Scientist: A histidine sits among the loops at this site, on a bacterial protein of the dienelactone hydrolase family. Here are the sequences.

Target: MKKEIVIQYNDIGLRGHINFDDDSRCWIIFAHGSGSSRLSSRNNWVADRLNEMGFATILFDLLTEDEDLNYKNRFDISLLAERLLIATNWLMKSEYYRGQPLAYFGASTGAGAALTAAAHHSPFVPLFTVISRGGRPDLAGINDLKNVKVPVLLIVGDKDHQVIDLNQLAMNNLADAKLVLIPGATHLFEEPGTLDEVVKVIGEWLETKLPARSSDGLFI

Starting binder: MEEELKAMLTLIYKGKKLVKKFNKKQREELTLAFDSLEEMLEDRFDEADEGESPEEIVREVFEEHKEAIKSMDETSRNFLLNFYKKALKELQ

A model of the two together, with the target as the first chain:
């Protein structure tokens, strides 16, 4: 089921869309990269494949149109993380949420925001993993990285040399992280088959990290 | 339209390899700048109408990106400004 949404917070509204079923196994909340939006073709393609695997998704704009005109906001990791936490709370209070586990998916700067959010979410948020695609986890501060309490999947193209180094550096401060290199991929994963491999890696990761569900349908 | 985007992404990839010549802080900022530029270009080309010129799209994105790099140190900023000039020549 696909729906357009507006995440209302005080006087601002953040446009987004959700795709879910009653049987969705978890919700994956996307944090887009700098200069991108809820409409990213790469993020939407990944989301559609994850929906086919039985995972619900929410893609939303981290910034309003007016806020996005101020270019510095696109790199304000604390602001972007706050927006991800706002979206998390909105989802959990919504009619669409059934108590499923939550995951973050961050692209580029969105990965820094997702890790920062993961360090600061309330104890009632059932976050079970953070996934980074071509991400900048180094943009989350060292103290925040050390406070991430969930497994982190870092996916980087094997031709994206500088980003590999930055992800390896960030891993030194993460308690539970795995780095996966995608053969032949650069930063955008535009090369044939590379984004398919990203989805395969994510699907396998989610299968191993999803919390067990009790026989009475309650998530543990 | 797809060919012009691919050419720009190829030039950005080559530019990223030259980032290794800079100090640690400059490399981190230049990598972020190039990554952002790639995303801006792809999103803008995805939104392009049939009547829009690839050169005009690239110029528009580069002008917007110039605002993002204003706070960078002079050496890094000049490197990116030279990159824009070389990239636009490739479209001519």
């Amino acid at each position: 089921m696909k729906k357009e949404i507006v995440i209302q917070y005080n006087d601002i509204g953040l446009r987004g869309h959700i795709n879910f079923d009653d049987d969705s196994r978890c919700w994956i909340i996307f944090a887009h990269g700098s200069g991108s939006s809820r409409l990213s073709s790469r993020n939407n393609w990944v989301a559609d494949r994850l929906n086919e695997m039985g995972f619900a998704t929410i893609l939303f704009d981290l910034l309003t149109e007016d806020e996005d005109l101020n270019y510095k906001n696109r790199f304000d990791i604390s602001l972007l993380a706050e927006r991800l936490l706002i979206a998390t709370n909105w989802l959990m209070k919504s009619e669409y949420y059934r108590g499923q586990p939550l995951a973050y998916f961050g692209a580029s700067t969105g990965a820094g925001a997702a890790l920062t959010a993961a360090a600061h979410h309330s104890p009632f948020v059932p976050l079970f993993t953070v996934i980074s695609r071509g991400g900048r986890p180094d943009l989350a501060g060292i103290n925040d990285l050390k406070n991430v309490k969930v497994p982190v999947l870092l996916i980087v193209g094997d031709k994206d040399h500088q980003v590999i180094d930055l992800n390896q550096l960030a891993m030194n401060n993460l308690a539970d992280a795995k780095l996966v290199l995608i053969p032949g991929a650069t930063h955008l994963f535009e090369e044939p088959g590379t984004l398919d491999e990203v989805v395969k890696v994510i699907g396998e990761w989610l299968e191993t990290k999803l919390p067990a569900r009790s026989s009475d349908g309650l998530f543990i | 339209m797809e060919e012009e985007l691919k050419a720009m992404l190829t030039l950005i990839y080559k530019g990223k390899k030259l980032v290794k010549k800079f100090n640690k802080k400059q490399r981190e900022e230049l990598t972020l700048a190039f990554d952002s530029l790639e995303e801006m270009l792809e999103d803008r080309f995805d939104e392009a109408d049939e009547g829009e010129s690839p050169e005009e799209i690239v110029r528009e994105v580069f002008e917007e990106h110039k605002e993002a790099i204003k706070s960078m140190d002079e050496t890094s900023r000049n490197f990116l400004l030279n990159f824009y000039k070389k990239a636009l020549k490739e479209l001519q």

How should we read the results?

Colleague: The structures and outcomes all come from a prediction model, so real binding may differ. Each trial is compared with the best design so far.

Scientist: The first is E42D. The binder's helix 2 Glu42 pairs with the target's Arg42, touches Leu188 and lies near Glu190.

Colleague: It is predicted to bind far better and is carried forward. Aspartate keeps the salt bridge and the leucine contact, and binder Glu39 gains a salt bridge to target Arg133. The shorter side chain probably helps by holding its negative charge away from Glu190.

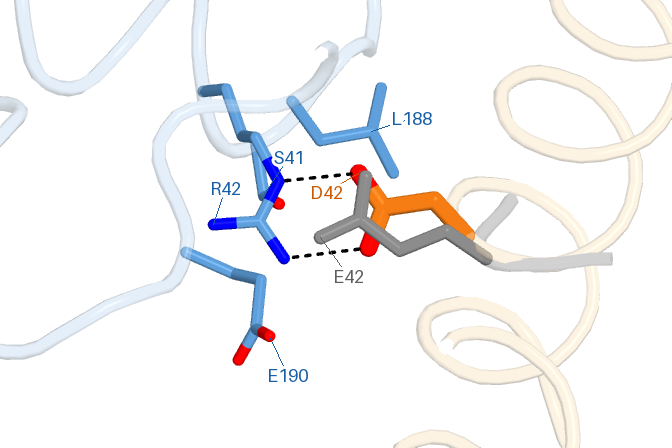
E42D beside target Ser41, Arg42, Leu188 and Glu190, with the old side chain gray, the new one orange and target residues blue. Here and below, any dashes link polar atoms that lie close in one sampled model; the text counts only contacts that most of the models share.

Scientist: What about A68M, in helix 3? The alanine touches target Tyr71.

Colleague: It comes out ahead in the prediction and stays. Methionine reaches target Arg74 and Phe75 as well as Tyr71. Covering more of this aromatic patch seems to outweigh a lost hydrogen bond from binder Tyr13 to the backbone of target Lys159.

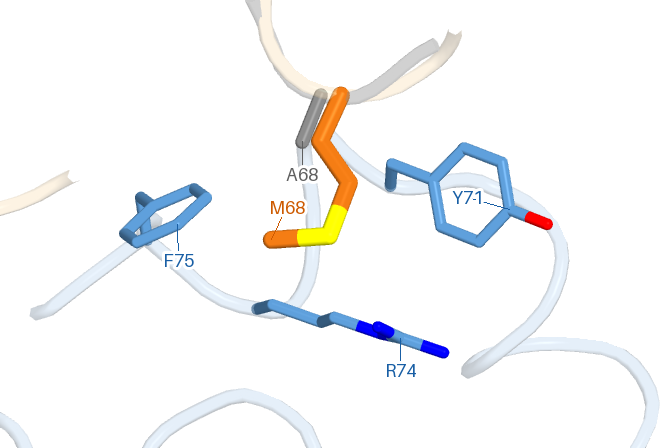
A68M beside target Tyr71, Arg74 and Phe75.

Scientist: Next is D35Q+S36R+M68Y. Binder Asp35 touches target His187 near the like-charged Asp160, binder Ser36 hydrogen-bonds to target Ser34, and Met68 covers that patch.

Colleague: This is far less likely to bind, by the model, which finds no reliable placement for it. Larger side chains may crowd the interface, but no single substitution can be blamed.

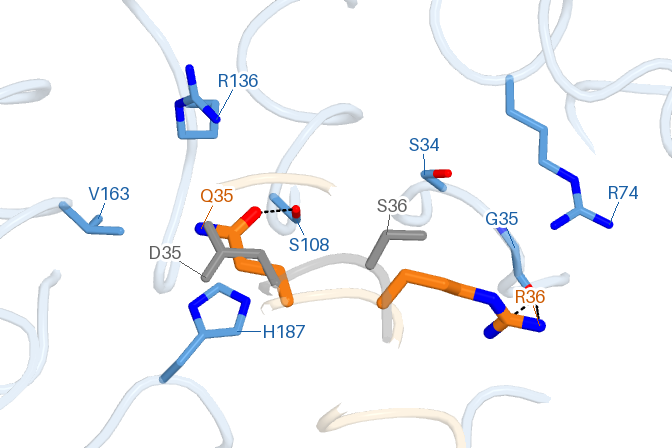
D35Q and S36R with target Ser34, Gly35, Arg74, Ser108, Arg136, Val163 and His187.

Scientist: And K16R+K20L+M68Q? In helix 1, Lys16 forms a salt bridge with target Asp160 and Lys20 grazes target Gln162. Met68 is still on its patch.

Colleague: The predicted effect is strongly negative. Binder Arg16 trades the salt bridge for contact with target His187, Leu20 rests against Gln162, and Gln68 loses target Arg74. New hydrogen bonds elsewhere apparently don't compensate, though the causes can't be separated here.

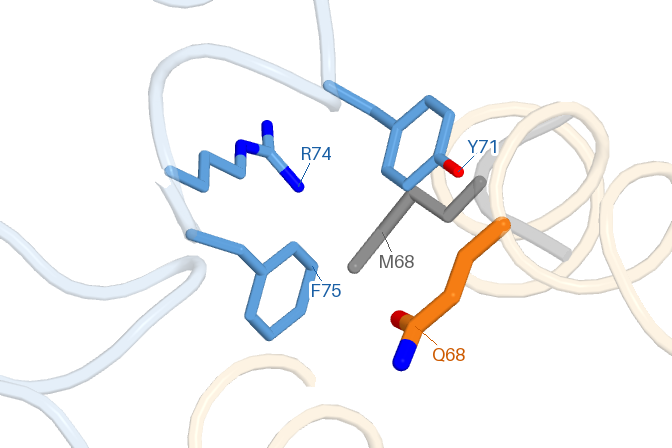
M68Q beside target Tyr71, Arg74 and Phe75.

Scientist: Then E64K. The binder's helix 3 glutamate touches target Tyr71 and pairs with Arg74.

Colleague: It falls far behind in the prediction. Lysine only brushes Tyr71, and the salt bridge is gone, which suggests that Arg74 wants an acidic partner.

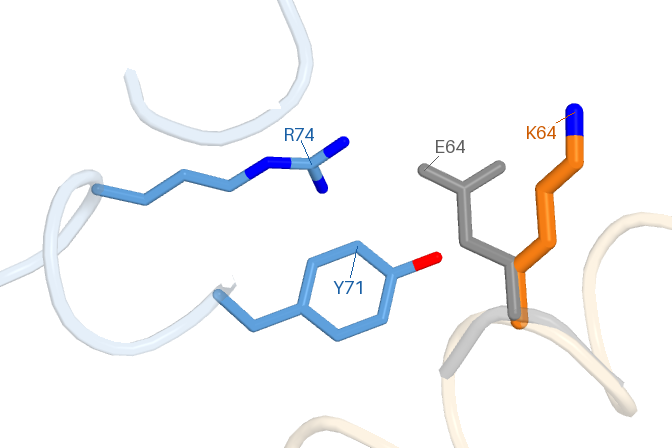
E64K beside target Tyr71 and Arg74.

Scientist: How does S36Q fare? The binder's serine has that hydrogen bond to target Ser34.

Colleague: It is predicted to bind much worse. Glutamine lies against target Phe75 instead, and binder Leu9, Tyr13 and Glu38 lose contacts. It may be too long to bond with Ser34 without shifting the binder.

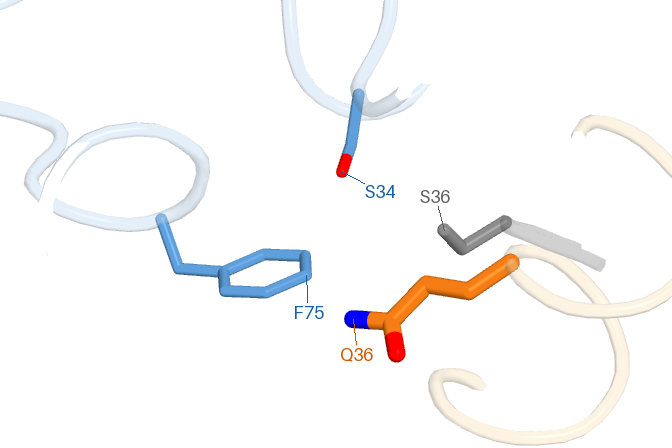
S36Q beside target Ser34 and Phe75.

Scientist: Now D35S+D42E+E47R, all in helix 2. Asp35 touches target His187, Asp42 pairs with target Arg42, and Glu47 skims target Leu39.

Colleague: By the model, binding is much less likely, and the binder's position is uncertain. Restoring Glu42 undoes an earlier gain and plausibly contributes, but the other substitutions may too.

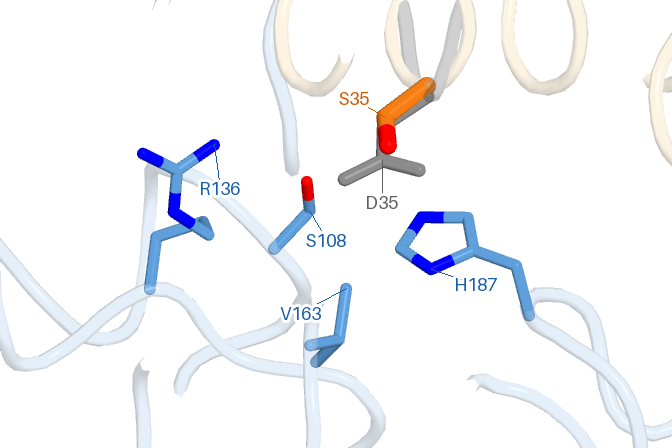
D35S, overlaid on the earlier design's pose, with target Ser108, Arg136, Val163 and His187.

Scientist: What happens with E38Q? This helix 2 glutamate lies against target His187 and Leu188.

Colleague: The predicted effect is large and negative. Glutamine keeps only a faint contact with His187, and binder Glu28 loses target Leu166. Since the two side chains are similar in size, the charge probably matters.

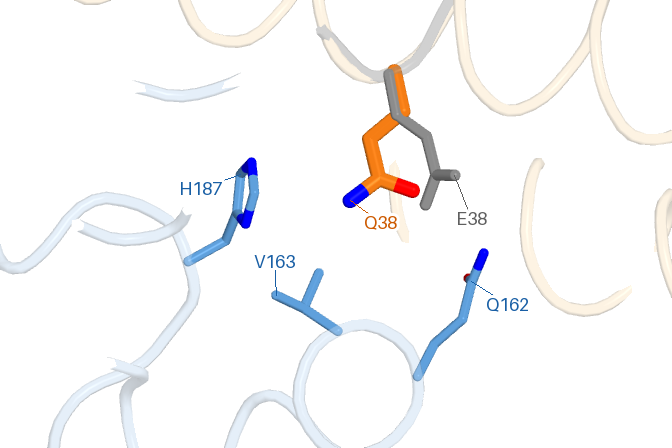
E38Q, with the old binder overlaid on the new pose, near target Gln162, Val163 and His187.

Scientist: And K20L alone, where the binder's lysine just reaches target Gln162?

Colleague: It comes out far behind, with no dependable predicted complex. So this substitution could account for the poor result of K16R+K20L+M68Q, although such a faint contact doesn't explain why.

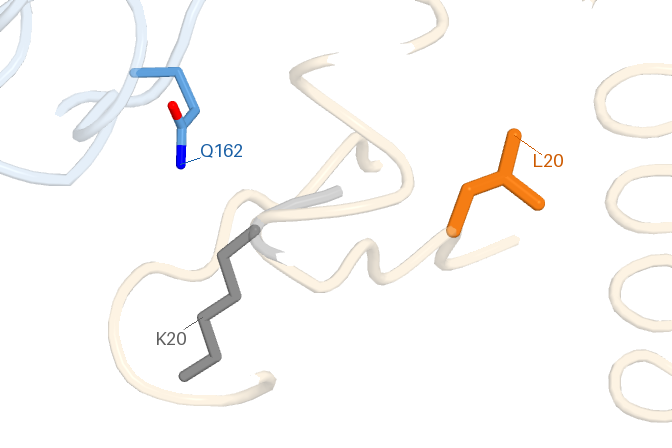
K20L, overlaid on the earlier design's pose, near target Gln162.

Scientist: Next, L9M+E38R+E67P. Binder Leu9 touches target Leu188 and Glu190, Glu38 touches His187 and Leu188, and Glu67 touches Tyr71.

Colleague: It is predicted to bind far worse, and the model can't place it with confidence. Reversing the charge at 38 is one suspect. Proline is another, since it lacks the backbone NH that a helix relies on.

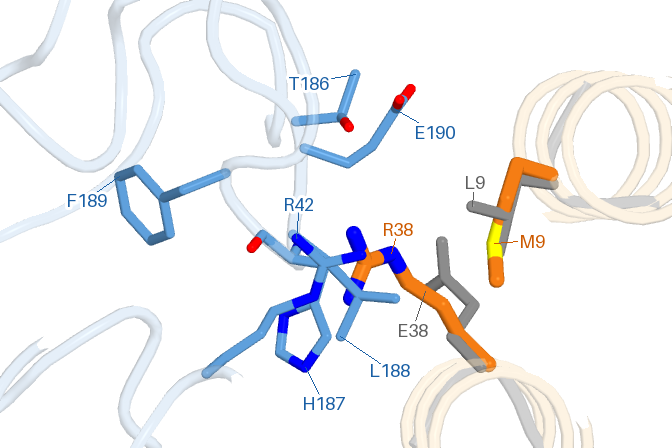
E38R and L9M, overlaid on the earlier design's pose, with target Arg42, Thr186, His187, Leu188, Phe189 and Glu190.

Scientist: What of Y13F+K17E+S36T? Binder Tyr13 rests against target Lys159 and Thr186, Lys17 has no lasting contact, and Ser36 bonds to target Ser34.

Colleague: This is more likely to bind, by the model, and all three are carried forward. Phe13 keeps the same neighbours, and Glu17 grazes target Lys159 and His161. Thr36 retains the hydrogen bond and also nestles against Ser34. Binder Glu39 leaves target Arg133 and Leu188 to hydrogen-bond with the backbone of Ser34 and Gly35. A closer fit to that loop may explain the gain, but no substitution earns the credit alone.

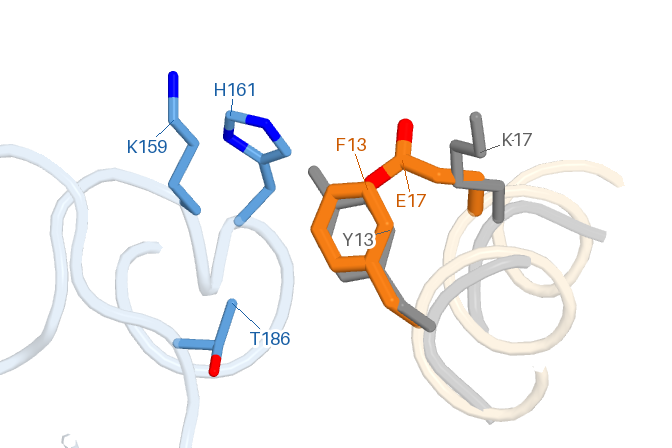
Y13F and K17E beside target Lys159, His161 and Thr186.

Scientist: Then D42R. The binder's aspartate pairs with target Arg42 and touches Leu188.

Colleague: The predicted effect is sharply negative. The new arginine forms a salt bridge with target Glu190 but sits against the target's own Arg42, and binder Glu39 loses its bonds to the loop backbone. Repulsion between the arginines probably outweighs the new pairing.

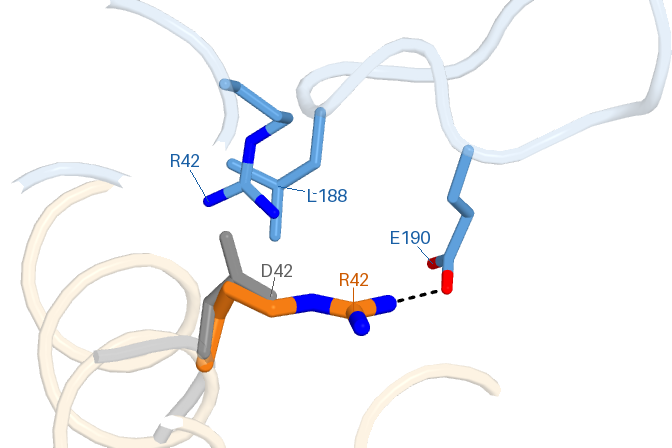
D42R beside target Arg42, Leu188 and Glu190.

Scientist: How about F13N? The binder's ring lies against target Lys159 and Thr186.

Colleague: Predicted binding is about the same, and Phe13 stays. Asparagine keeps only Thr186, so the ring and its Lys159 contact seem dispensable.

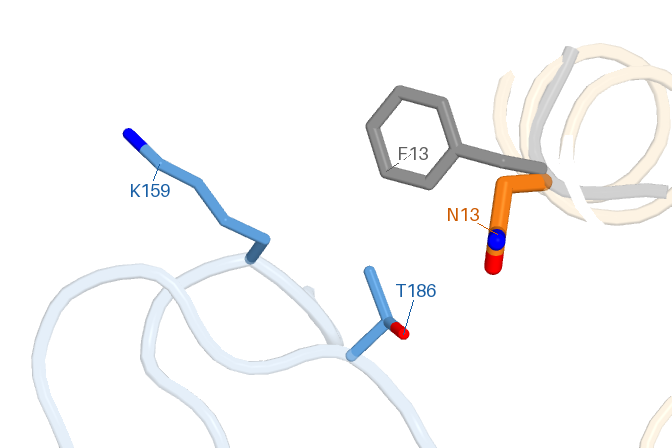
F13N beside target Lys159 and Thr186.

Scientist: Now E17L+T31E+D43K. Binder Glu17 grazes target Lys159 and His161, Thr31 touches target Gln162, and Asp43 hydrogen-bonds to target Ser36.

Colleague: It is far less likely to bind, by the model, with no convincing placement. Lysine can't accept a hydrogen bond as aspartate does, which may contribute, but its effect isn't isolated.

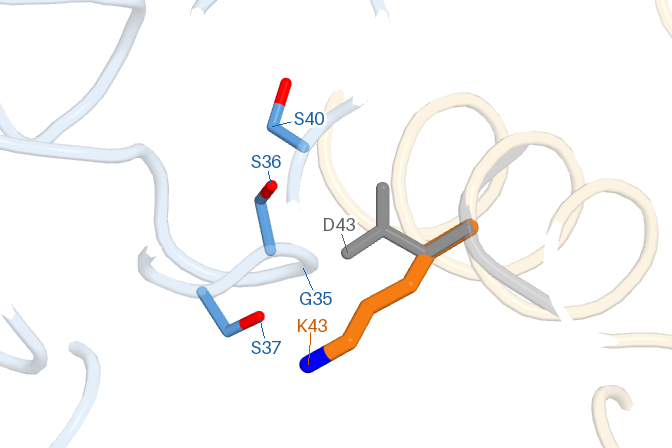
D43K, overlaid on the earlier design's pose, with target Gly35, Ser36, Ser37 and Ser40.

Scientist: And K14E+E38L+H65Q? Binder Lys14 and His65 make no lasting target contact, while Glu38 touches target His187 and Leu188.

Colleague: It ends up far behind in the prediction. Glu14 and Gln65 still have no steady partner, and Leu38 keeps both contacts. Yet binder Thr36 and Glu39 lose their hydrogen bonds to the target's Ser34 and Gly35 loop. As with E38Q, removing the charge may unsettle helix 2, though the other substitutions could share the blame.

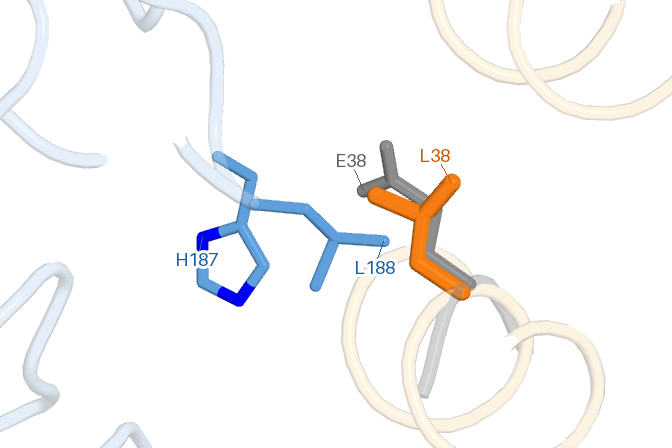
E38L beside target His187 and Leu188.

Scientist: Which design is best overall?

Colleague: The one carrying Y13F+K17E+S36T+E42D+A68M. It is predicted to bind far better than the start, with a confidently modelled interface.

Final binder: MEEELKAMLTLIFKGKELVKKFNKKQREELTLAFDTLEEMLDDRFDEADEGESPEEIVREVFEEHKEMIKSMDETSRNFLLNFYKKALKELQ

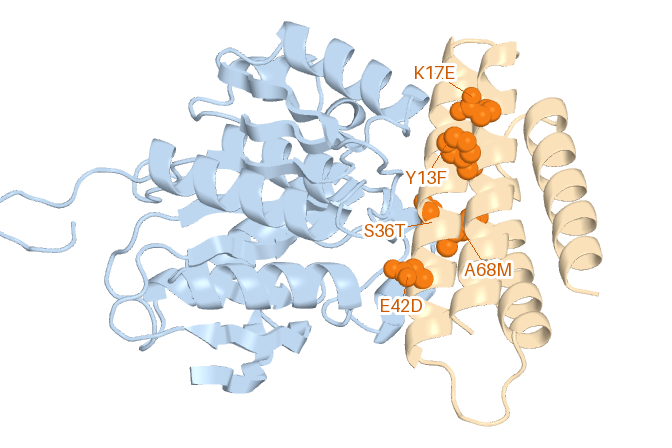
The final complex, with the target pale blue, the binder pale orange and side chains that differ from the start as orange spheres.

Scientist: So what does this target want from a binder?

Colleague: The predictions favor an acidic face on binder helix 2: a short aspartate at 42 for target Arg42, glutamate at 38 against His187 and Leu188, and a small hydroxyl side chain at 36 for Ser34. Binder Glu39 bonds to the loop backbone and to target Ser108 and His187, though it is never varied, while Asp43 and Asp46 hydrogen-bond to target Ser36 and Ser41.

On helix 3, they favor an acid at 64 for target Arg74 and a flexible hydrophobic side chain at 68 across Tyr71 and Phe75. On helix 1, Lys16 pairs with target Asp160, and position 13 tolerates a smaller polar residue. The changes to avoid, by the model, are positive charge at 42 or 64, loss of the acid at 38, a long side chain at 36 and leucine in place of Lys20.